# Reading mutations in a minibinder for a polyketide cyclase

The target is a polyketide cyclase from Actinomycetota.

Target sequence: MARYRCTIETPLSVEDAFDYMARFSHASEWDPSVVRAEMVTDEPVGEGSEFEVVVRSLGREMPFRYRVTEHDRPRRVVLRAERGSIVSEDTVTVTALSVGGSAVTYDAELRLSGPARILDPLLGLLFQGIGRKAESGLRRELGKDRS

Starting binder sequence: NKMIEKMMEMFSFAIMNGAPVEDIVELLEEFEKEPKEEEEDEEEEDVLDAMWLVLQALPDFREFRRRRRRRR

Structure prediction before any mutation:
Amino acid sequence: MARYRCTIETPLSVEDAFDYMARFSHASEWDPSVVRAEMVTDEPVGEGSEFEVVVRSLGREMPFRYRVTEHDRPRRVVLRAERGSIVSEDTVTVTALSVGGSAVTYDAELRLSGPARILDPLLGLLFQGIGRKAESGLRRELGKDRS
Amino acid sequence: NKMIEKMMEMFSFAIMNGAPVEDIVELLEEFEKEPKEEEEDEEEEDVLDAMWLVLQALPDFREFRRRRRRRR
Repeated sequence: MARYRCTIETPLSVEDAFDYMARFSHASEWDPSVVRAEMVTDEPVGEGSEFEVVVRSLGREMPFRYRVTEHDRPRRVVLRAERGSIVSEDTVTVTALSVGGSAVTYDAELRLSGPARILDPLLGLLFQGIGRKAESGLRRELGKDRS
Repeated sequence: NKMIEKMMEMFSFAIMNGAPVEDIVELLEEFEKEPKEEEEDEEEEDVLDAMWLVLQALPDFREFRRRRRRRR
């Protein structure tokens, strides 16, 4: 199992930071492997909301259907997707900073099971690179004032 | 499936021995061109998806993609 966790400070309020992250269609803005992402359920974003997030590598597209499994605004949201042997679960927590702004913790888990399980240890060794790229995108996007 | 397991072993071996990203990409592209299984198997597609995810985790993959796009 691969896991990457980072904490990013942002000038956004806890509500604004949470709302940006919980709307997972925004993933195309911060994750360079995502070519498109959209909400496929009706507003508002909450528990049970679903997002189709398409990851592309060269000519291969892999659509992931993320479902919000926990929604505790503005503190915590959990999203989970399963596609064949690939299981992705992302946890976002948001806390206020005493100096103003917010701290956003992004905790990504990725696991390969079933027929692909042989590759899971290898993914675990290499996943930090994927996480660092996503973190860089998040720092860029959360550094913007979106009030 | 014995073929799928061999694919994963070859892929893992290449990565663990530091093969150039270009060689690993070529290996995956050859795996995708072997459609002759009598049973089109969701298992093969699952494994290919997983291999492409692992490839994206390699530190040199972004540089390879950039070089490949410039040549086209």

Every structure and binding outcome here comes from computational prediction, and none has been measured.

## Trial 1

The starting design is the first template, and mutating it with M8I in helix 1 and F61H in helix 3 is predicted to weaken binding. Binder M8 packs against target I118 and L119, whereas the shorter, branched isoleucine reaches only I118. H61 settles against target L58, which F61 only grazes, but binder W52 loses that same leucine. Reduced nonpolar coverage may be the cost, though neither mutation can be blamed alone.

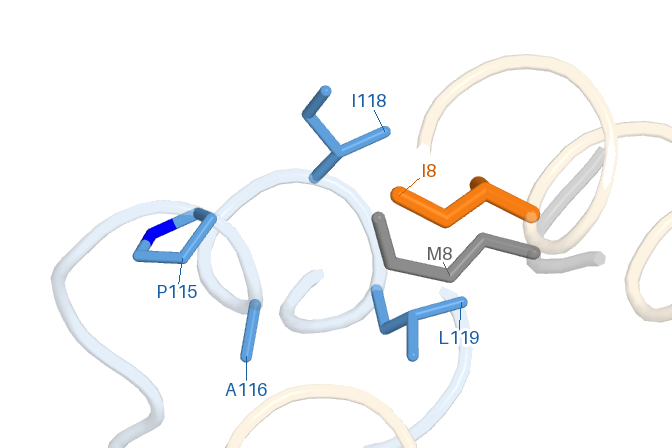
M8I beside target P115, A116, I118 and L119, with the old side chain gray, the new one orange and target residues blue. Each close-up shows one of several predicted models, with close polar atoms joined by dashes; the discussion ignores those that don't recur across predictions.

## Trial 2

Q56H, in helix 3, leaves predicted binding about the same. The glutamine hydrogen-bonds to the backbone of target R56, while the histidine bonds to target S33 instead, and both rest against target S57. Trading one polar partner for another appears to be an even exchange, and the template stays.

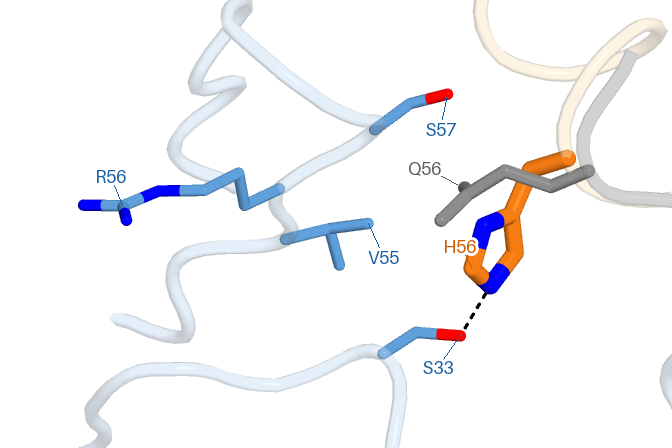
Q56H with target S33, V55, R56 and S57.

## Trial 3

D46N, near the start of helix 3, is predicted to strengthen binding. The asparagine stays against target G84 but gives up the aspartate's hydrogen bond to target S85. Elsewhere, binder E45 and D49 lose their salt bridges to target R60, while binder V21 and L55 gain target L58 and binder D60 meets target G129.

Removing a charge from this acidic stretch may let the binder settle into better packing, although the local contacts alone do not explain the gain. This design becomes the template.

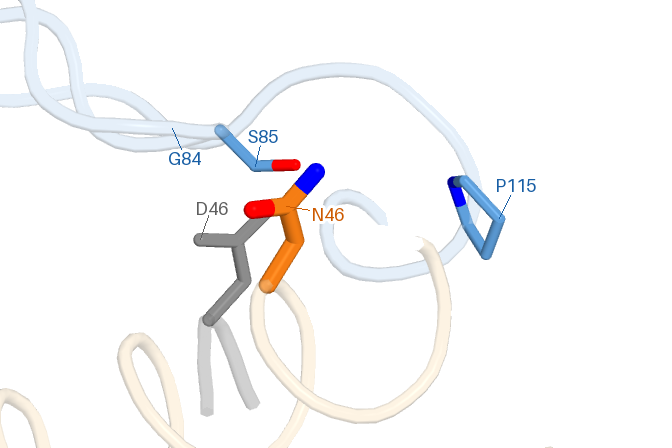
D46N with target G84, S85 and P115.

## Trial 4

Together, the helix 3 mutations D49E, Q56H and R68H are predicted to boost binding. The longer E49 preserves the salt bridge to target R83. H56 keeps the glutamine's packing against target S57 and I130, adds target V55, and hydrogen-bonds to target S33 and S57. Neither residue at position 68 makes a lasting contact.

A ring that can both donate and accept hydrogen bonds suits these serines. Still, Q56H alone was neutral on the earlier template, so the credit belongs to the group. All three mutations carry forward.

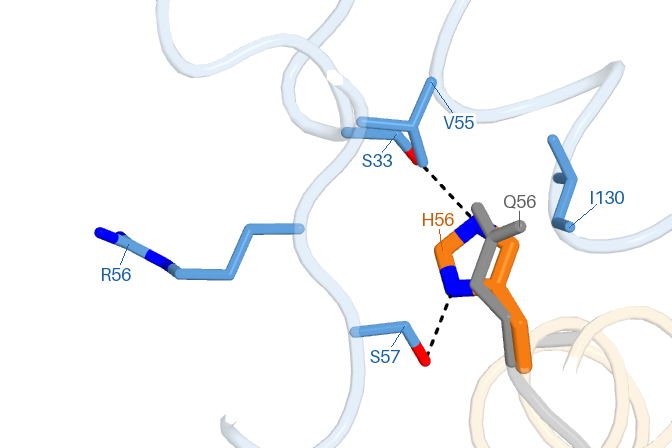
Q56H with target S33, V55, R56, S57 and I130.

## Trial 5

Predicted binding is essentially unchanged by V21I in helix 2. Both side chains lie against target L58, and the extra carbon finds no new partner. Valine seems sufficient here and remains in the template.

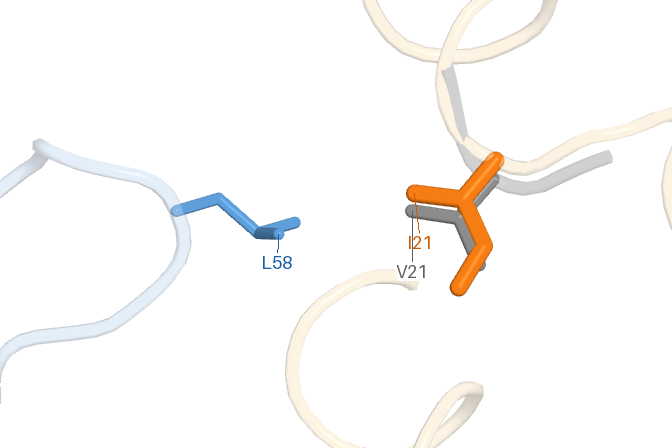
V21I beside target L58.

## Trial 6

Combining L55F and H56W in helix 3 is predicted to diminish binding sharply. F55 touches target L58, as the leucine does. W56 keeps the hydrogen bond to target S33 and spreads onto target M62 and F127, but the bond to target S57 disappears, and binder A57 leaves target I130. The larger rings may prop the helix out of position, showing that broader contact need not mean a better fit.

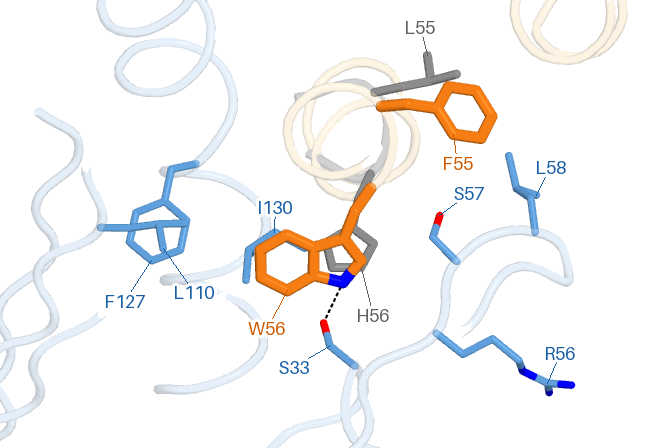
H56W and L55F with target S33, R56, S57, L58, L110, F127 and I130.

## Trial 7

E32D in helix 2 and F61G in helix 3 are predicted to weaken binding greatly. D32 retains the salt bridge to target R60. Glycine, however, cannot replace the phenyl ring's packing against target L125 and L126, and neighboring binder D60 loses target G129 and K133. Since glycine also tends to destabilize helices, F61G is the likelier cause, though it is not tested alone.

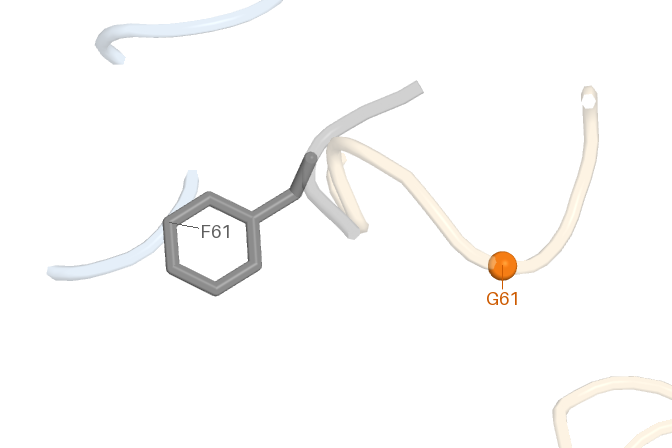
F61G, with the old binder laid onto the new pose and no target residue near enough to draw.

## Trial 8

On its own, L58A in helix 3 is predicted to diminish binding severely. Binder L58 packs against target L126, which the alanine's methyl group hardly reaches. Binder V21 also loses target L58, although binder W52 gains it. The likely lesson is that binder position 58 needs enough nonpolar bulk to cover this part of the target's helix.

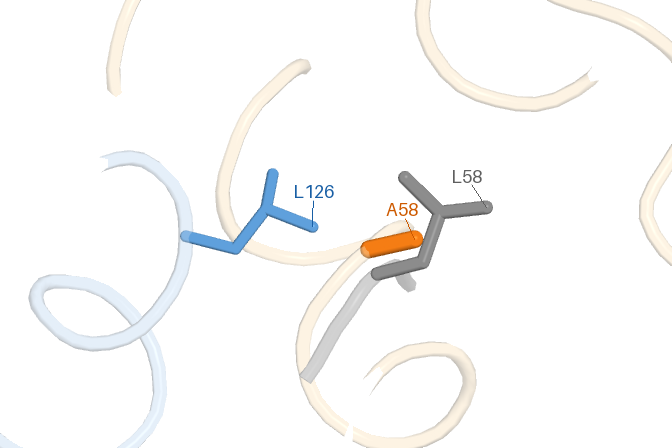
Binder L58A beside target L126.

## Trial 9

Pairing E32I in helix 2 with V47I in helix 3 is predicted to weaken binding drastically. In the template, E32 forms a salt bridge with target R60, and V47 sits against target P115 and A116. Isoleucine cannot pair with the arginine and may crowd the second site. The variant has no reliable modelled position on the target, so both explanations remain conjecture.

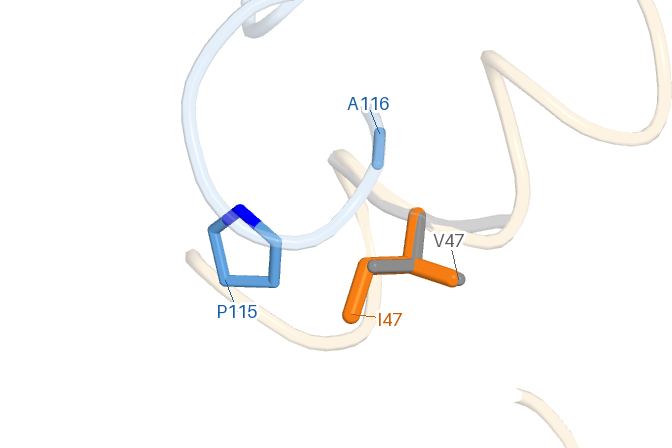
V47I with target P115 and A116.

## Trial 10

F11Y in helix 1, with E49D and F61L in helix 3, is predicted to diminish binding steeply. These mutations add a hydroxyl near target L119, shorten the acid that pairs with target R83, and shrink the side chain covering target L125 and L126. The binder cannot be placed with confidence, so new contacts are unknown. Aspartate at 49 reaches R83 in earlier templates, which casts more suspicion on the other two changes.

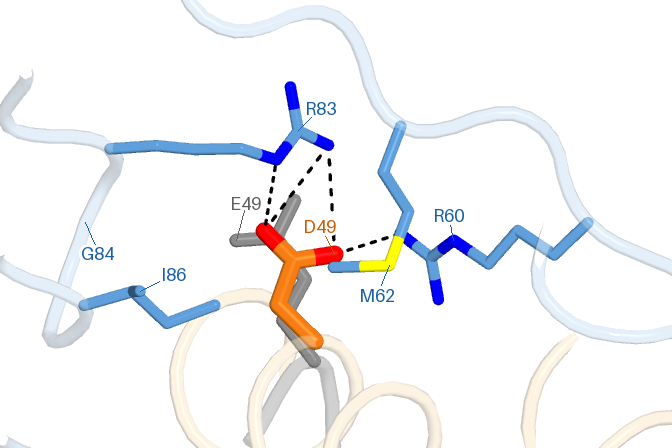
E49D with target R60, M62, R83, G84 and I86.

## Trial 11

The adjacent helix 3 mutations A57H and L58I are predicted to weaken binding substantially. In the template, A57 fits against target L126 and I130, with binder L58 also on L126. Histidine brings a bulky polar ring to this nonpolar patch, while isoleucine branches closer to the backbone than leucine. Either could spoil the fit, but the predicted arrangement is too uncertain to tell.

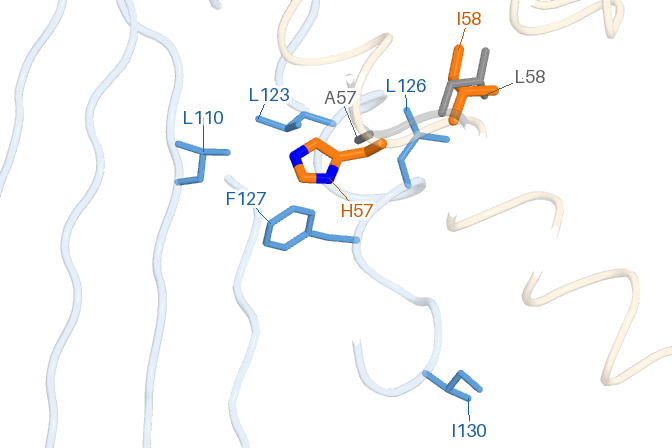
A57H and L58I with target L110, L123, L126, F127 and I130.

## Trial 12

Made together in helix 3, E49G, M51V and A57I are predicted to diminish binding heavily. Glycine removes the charge that pairs with target R83, valine replaces a methionine that only brushes target L119, and isoleucine enlarges the residue facing target L126 and I130. All three also favor helices less than the residues they replace. No dependable bound structure emerges to separate these possible causes.

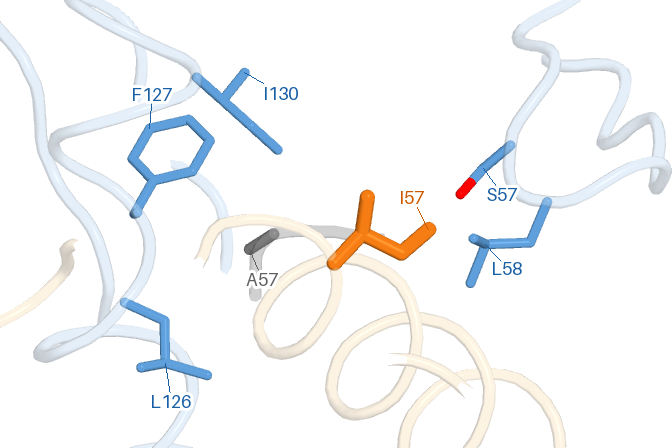
A57I, with the variant laid onto the earlier design's pose, near target S57, L58, L126, F127 and I130.

## Trial 13

E5M in helix 1 and P59K in helix 3 are predicted to strengthen binding. Neither original residue holds a steady contact with the target. M5 now packs against target I118, and K59 lies against target L58, despite bringing its positive charge near target K133. Binder W52 gains target L58 and binder D60 gains target I130, while binder V21, V47 and F61 each lose some packing.

Methionine suits the nonpolar patch, and replacing proline may make helix 3 more regular. Their separate contributions are unknown, and both enter the template.

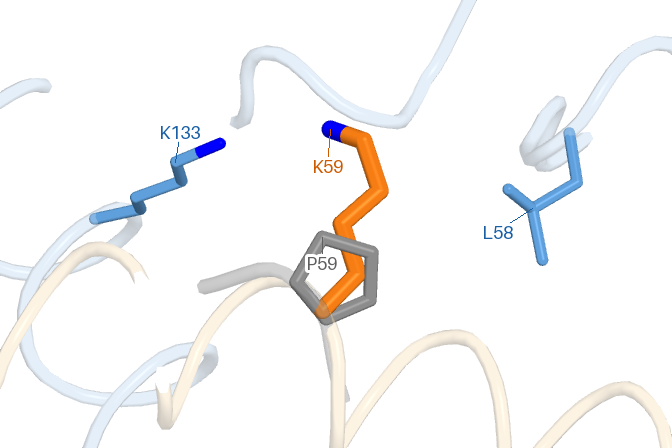
P59K with target L58 and K133.

## Trial 14

A57S, in helix 3, is predicted to weaken binding. Alanine touches both target L126 and I130, but serine keeps only L126. The two residues are similar in size, so the cost probably comes from placing a hydroxyl among hydrocarbon side chains that cannot hydrogen-bond with it.

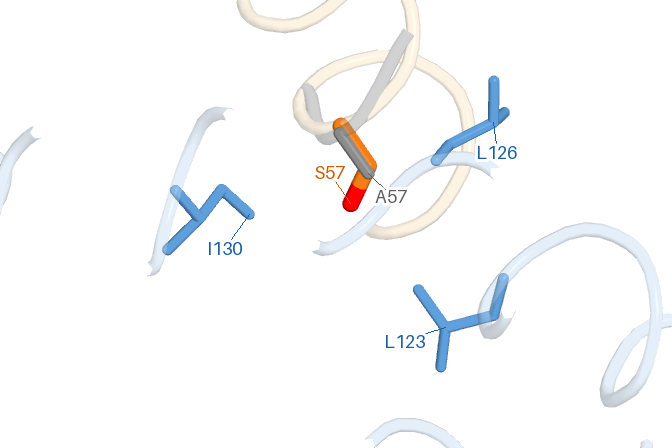
A57S with target L123, L126 and I130.

## Trial 15

With L53I and V54T in helix 3, predicted binding holds about steady. I53 exchanges the leucine's contacts with target I86, L110 and L123 for target M62. T54 keeps target L122 but loses L123, and binder H56 loses its hydrogen bond to target S33. The contacts do not explain why these losses cost so little. The template is retained.

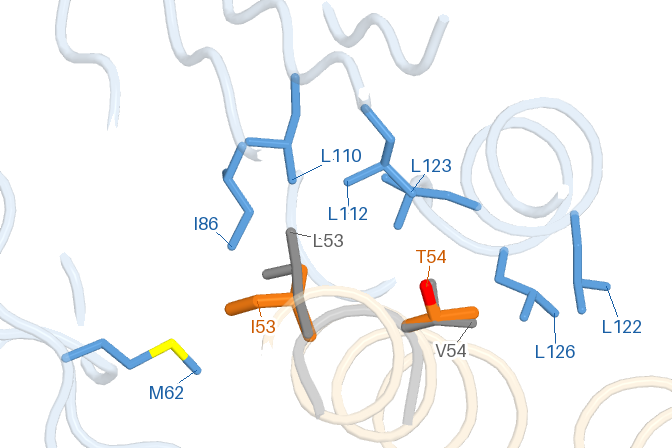
L53I and V54T with target M62, I86, L110, L112, L122, L123 and L126.

## Trial 16

M5I and F11Y in helix 1, joined by L58E in helix 3, are predicted to diminish binding greatly. I5 loses the methionine's contact with target I118. Y11 stays on target L119, but binder M8 slips off it. E58 still meets target L126, now pressing a carboxylate against a nonpolar surface. That mismatch would agree with the need for nonpolar bulk suggested by L58A, although the helix 1 changes may contribute.

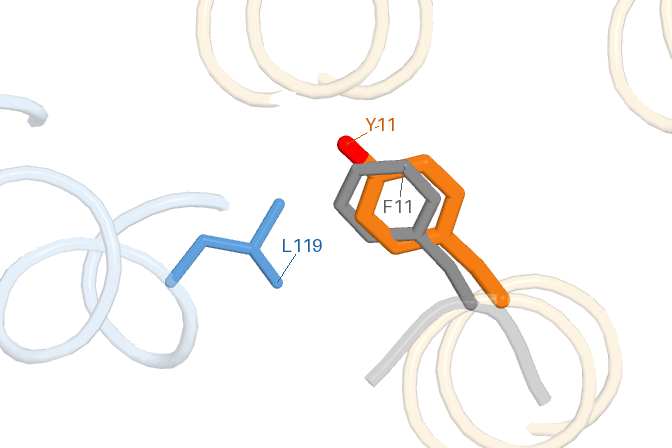
F11Y beside target L119.

## Trial 17

The helix 3 combination N46R, E49F and H56W is predicted to weaken binding markedly. R46 remains against target G84. F49 packs against target M62, F64, R83 and I86, but sacrifices the salt bridge to R83. W56 loses the histidine's hydrogen bonds to target S33 and S57, and binder A57 leaves target I130, as in trial 6. Added bulk seems a poor substitute for these polar pairings, though no mutation is isolated.

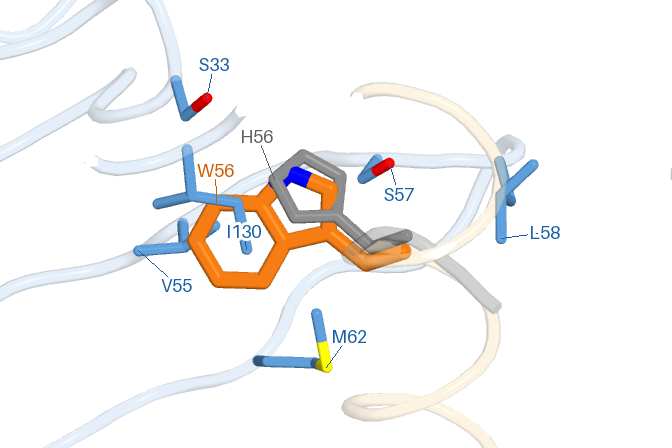
H56W with target S33, V55, S57, L58, M62 and I130.

## What the target wants from a binder

The best design is the template from trial 13, carrying E5M, D46N, D49E, Q56H, P59K and R68H. It is predicted to bind far more strongly than the starting design, with a confidently modelled interface.

Final binder sequence: NKMIMKMMEMFSFAIMNGAPVEDIVELLEEFEKEPKEEEEDEEEENVLEAMWLVLHALKDFREFRRRHRRRR

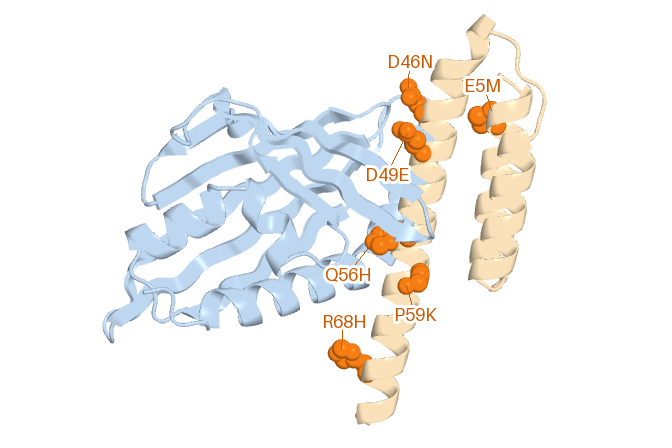
The final complex, with the target pale blue, the binder pale orange and side chains that differ from the start as orange spheres.

The predictions favor nonpolar coverage of the target's helical surface. Binder M5, M8, F11 and I15 cover target I118, L119 and L122, while binder V54, A57, L58 and F61 continue across target L122, L123, L126 and I130. Single mutations give the clearest guidance: leucine's bulk is preferred over alanine at binder position 58, and alanine over polar serine at 57. Against the target's strands, binder W52 and L55 hold target L58, and binder L53 meets target I86 and L110. Positions 21, 53 and 54 tolerate the similarly sized replacements tried.

Around this core, the predictions favor matched polar groups. Acidic binder residues at 32 and 49 pair with target R60 and R83, and those at 60 and 63 with target K133. Neutral asparagine is preferred over aspartate at 46, and histidine at 56 suits target S33 and S57.

The clearest things to avoid are a small side chain at binder position 58 and a hydroxyl at 57. Evidence from combined mutations also argues, less firmly, against tryptophan at 56, bulk at 57, charge at 58, proline at 59, loss of the aromatic ring at 61, and removal of the acids at 32 and 49.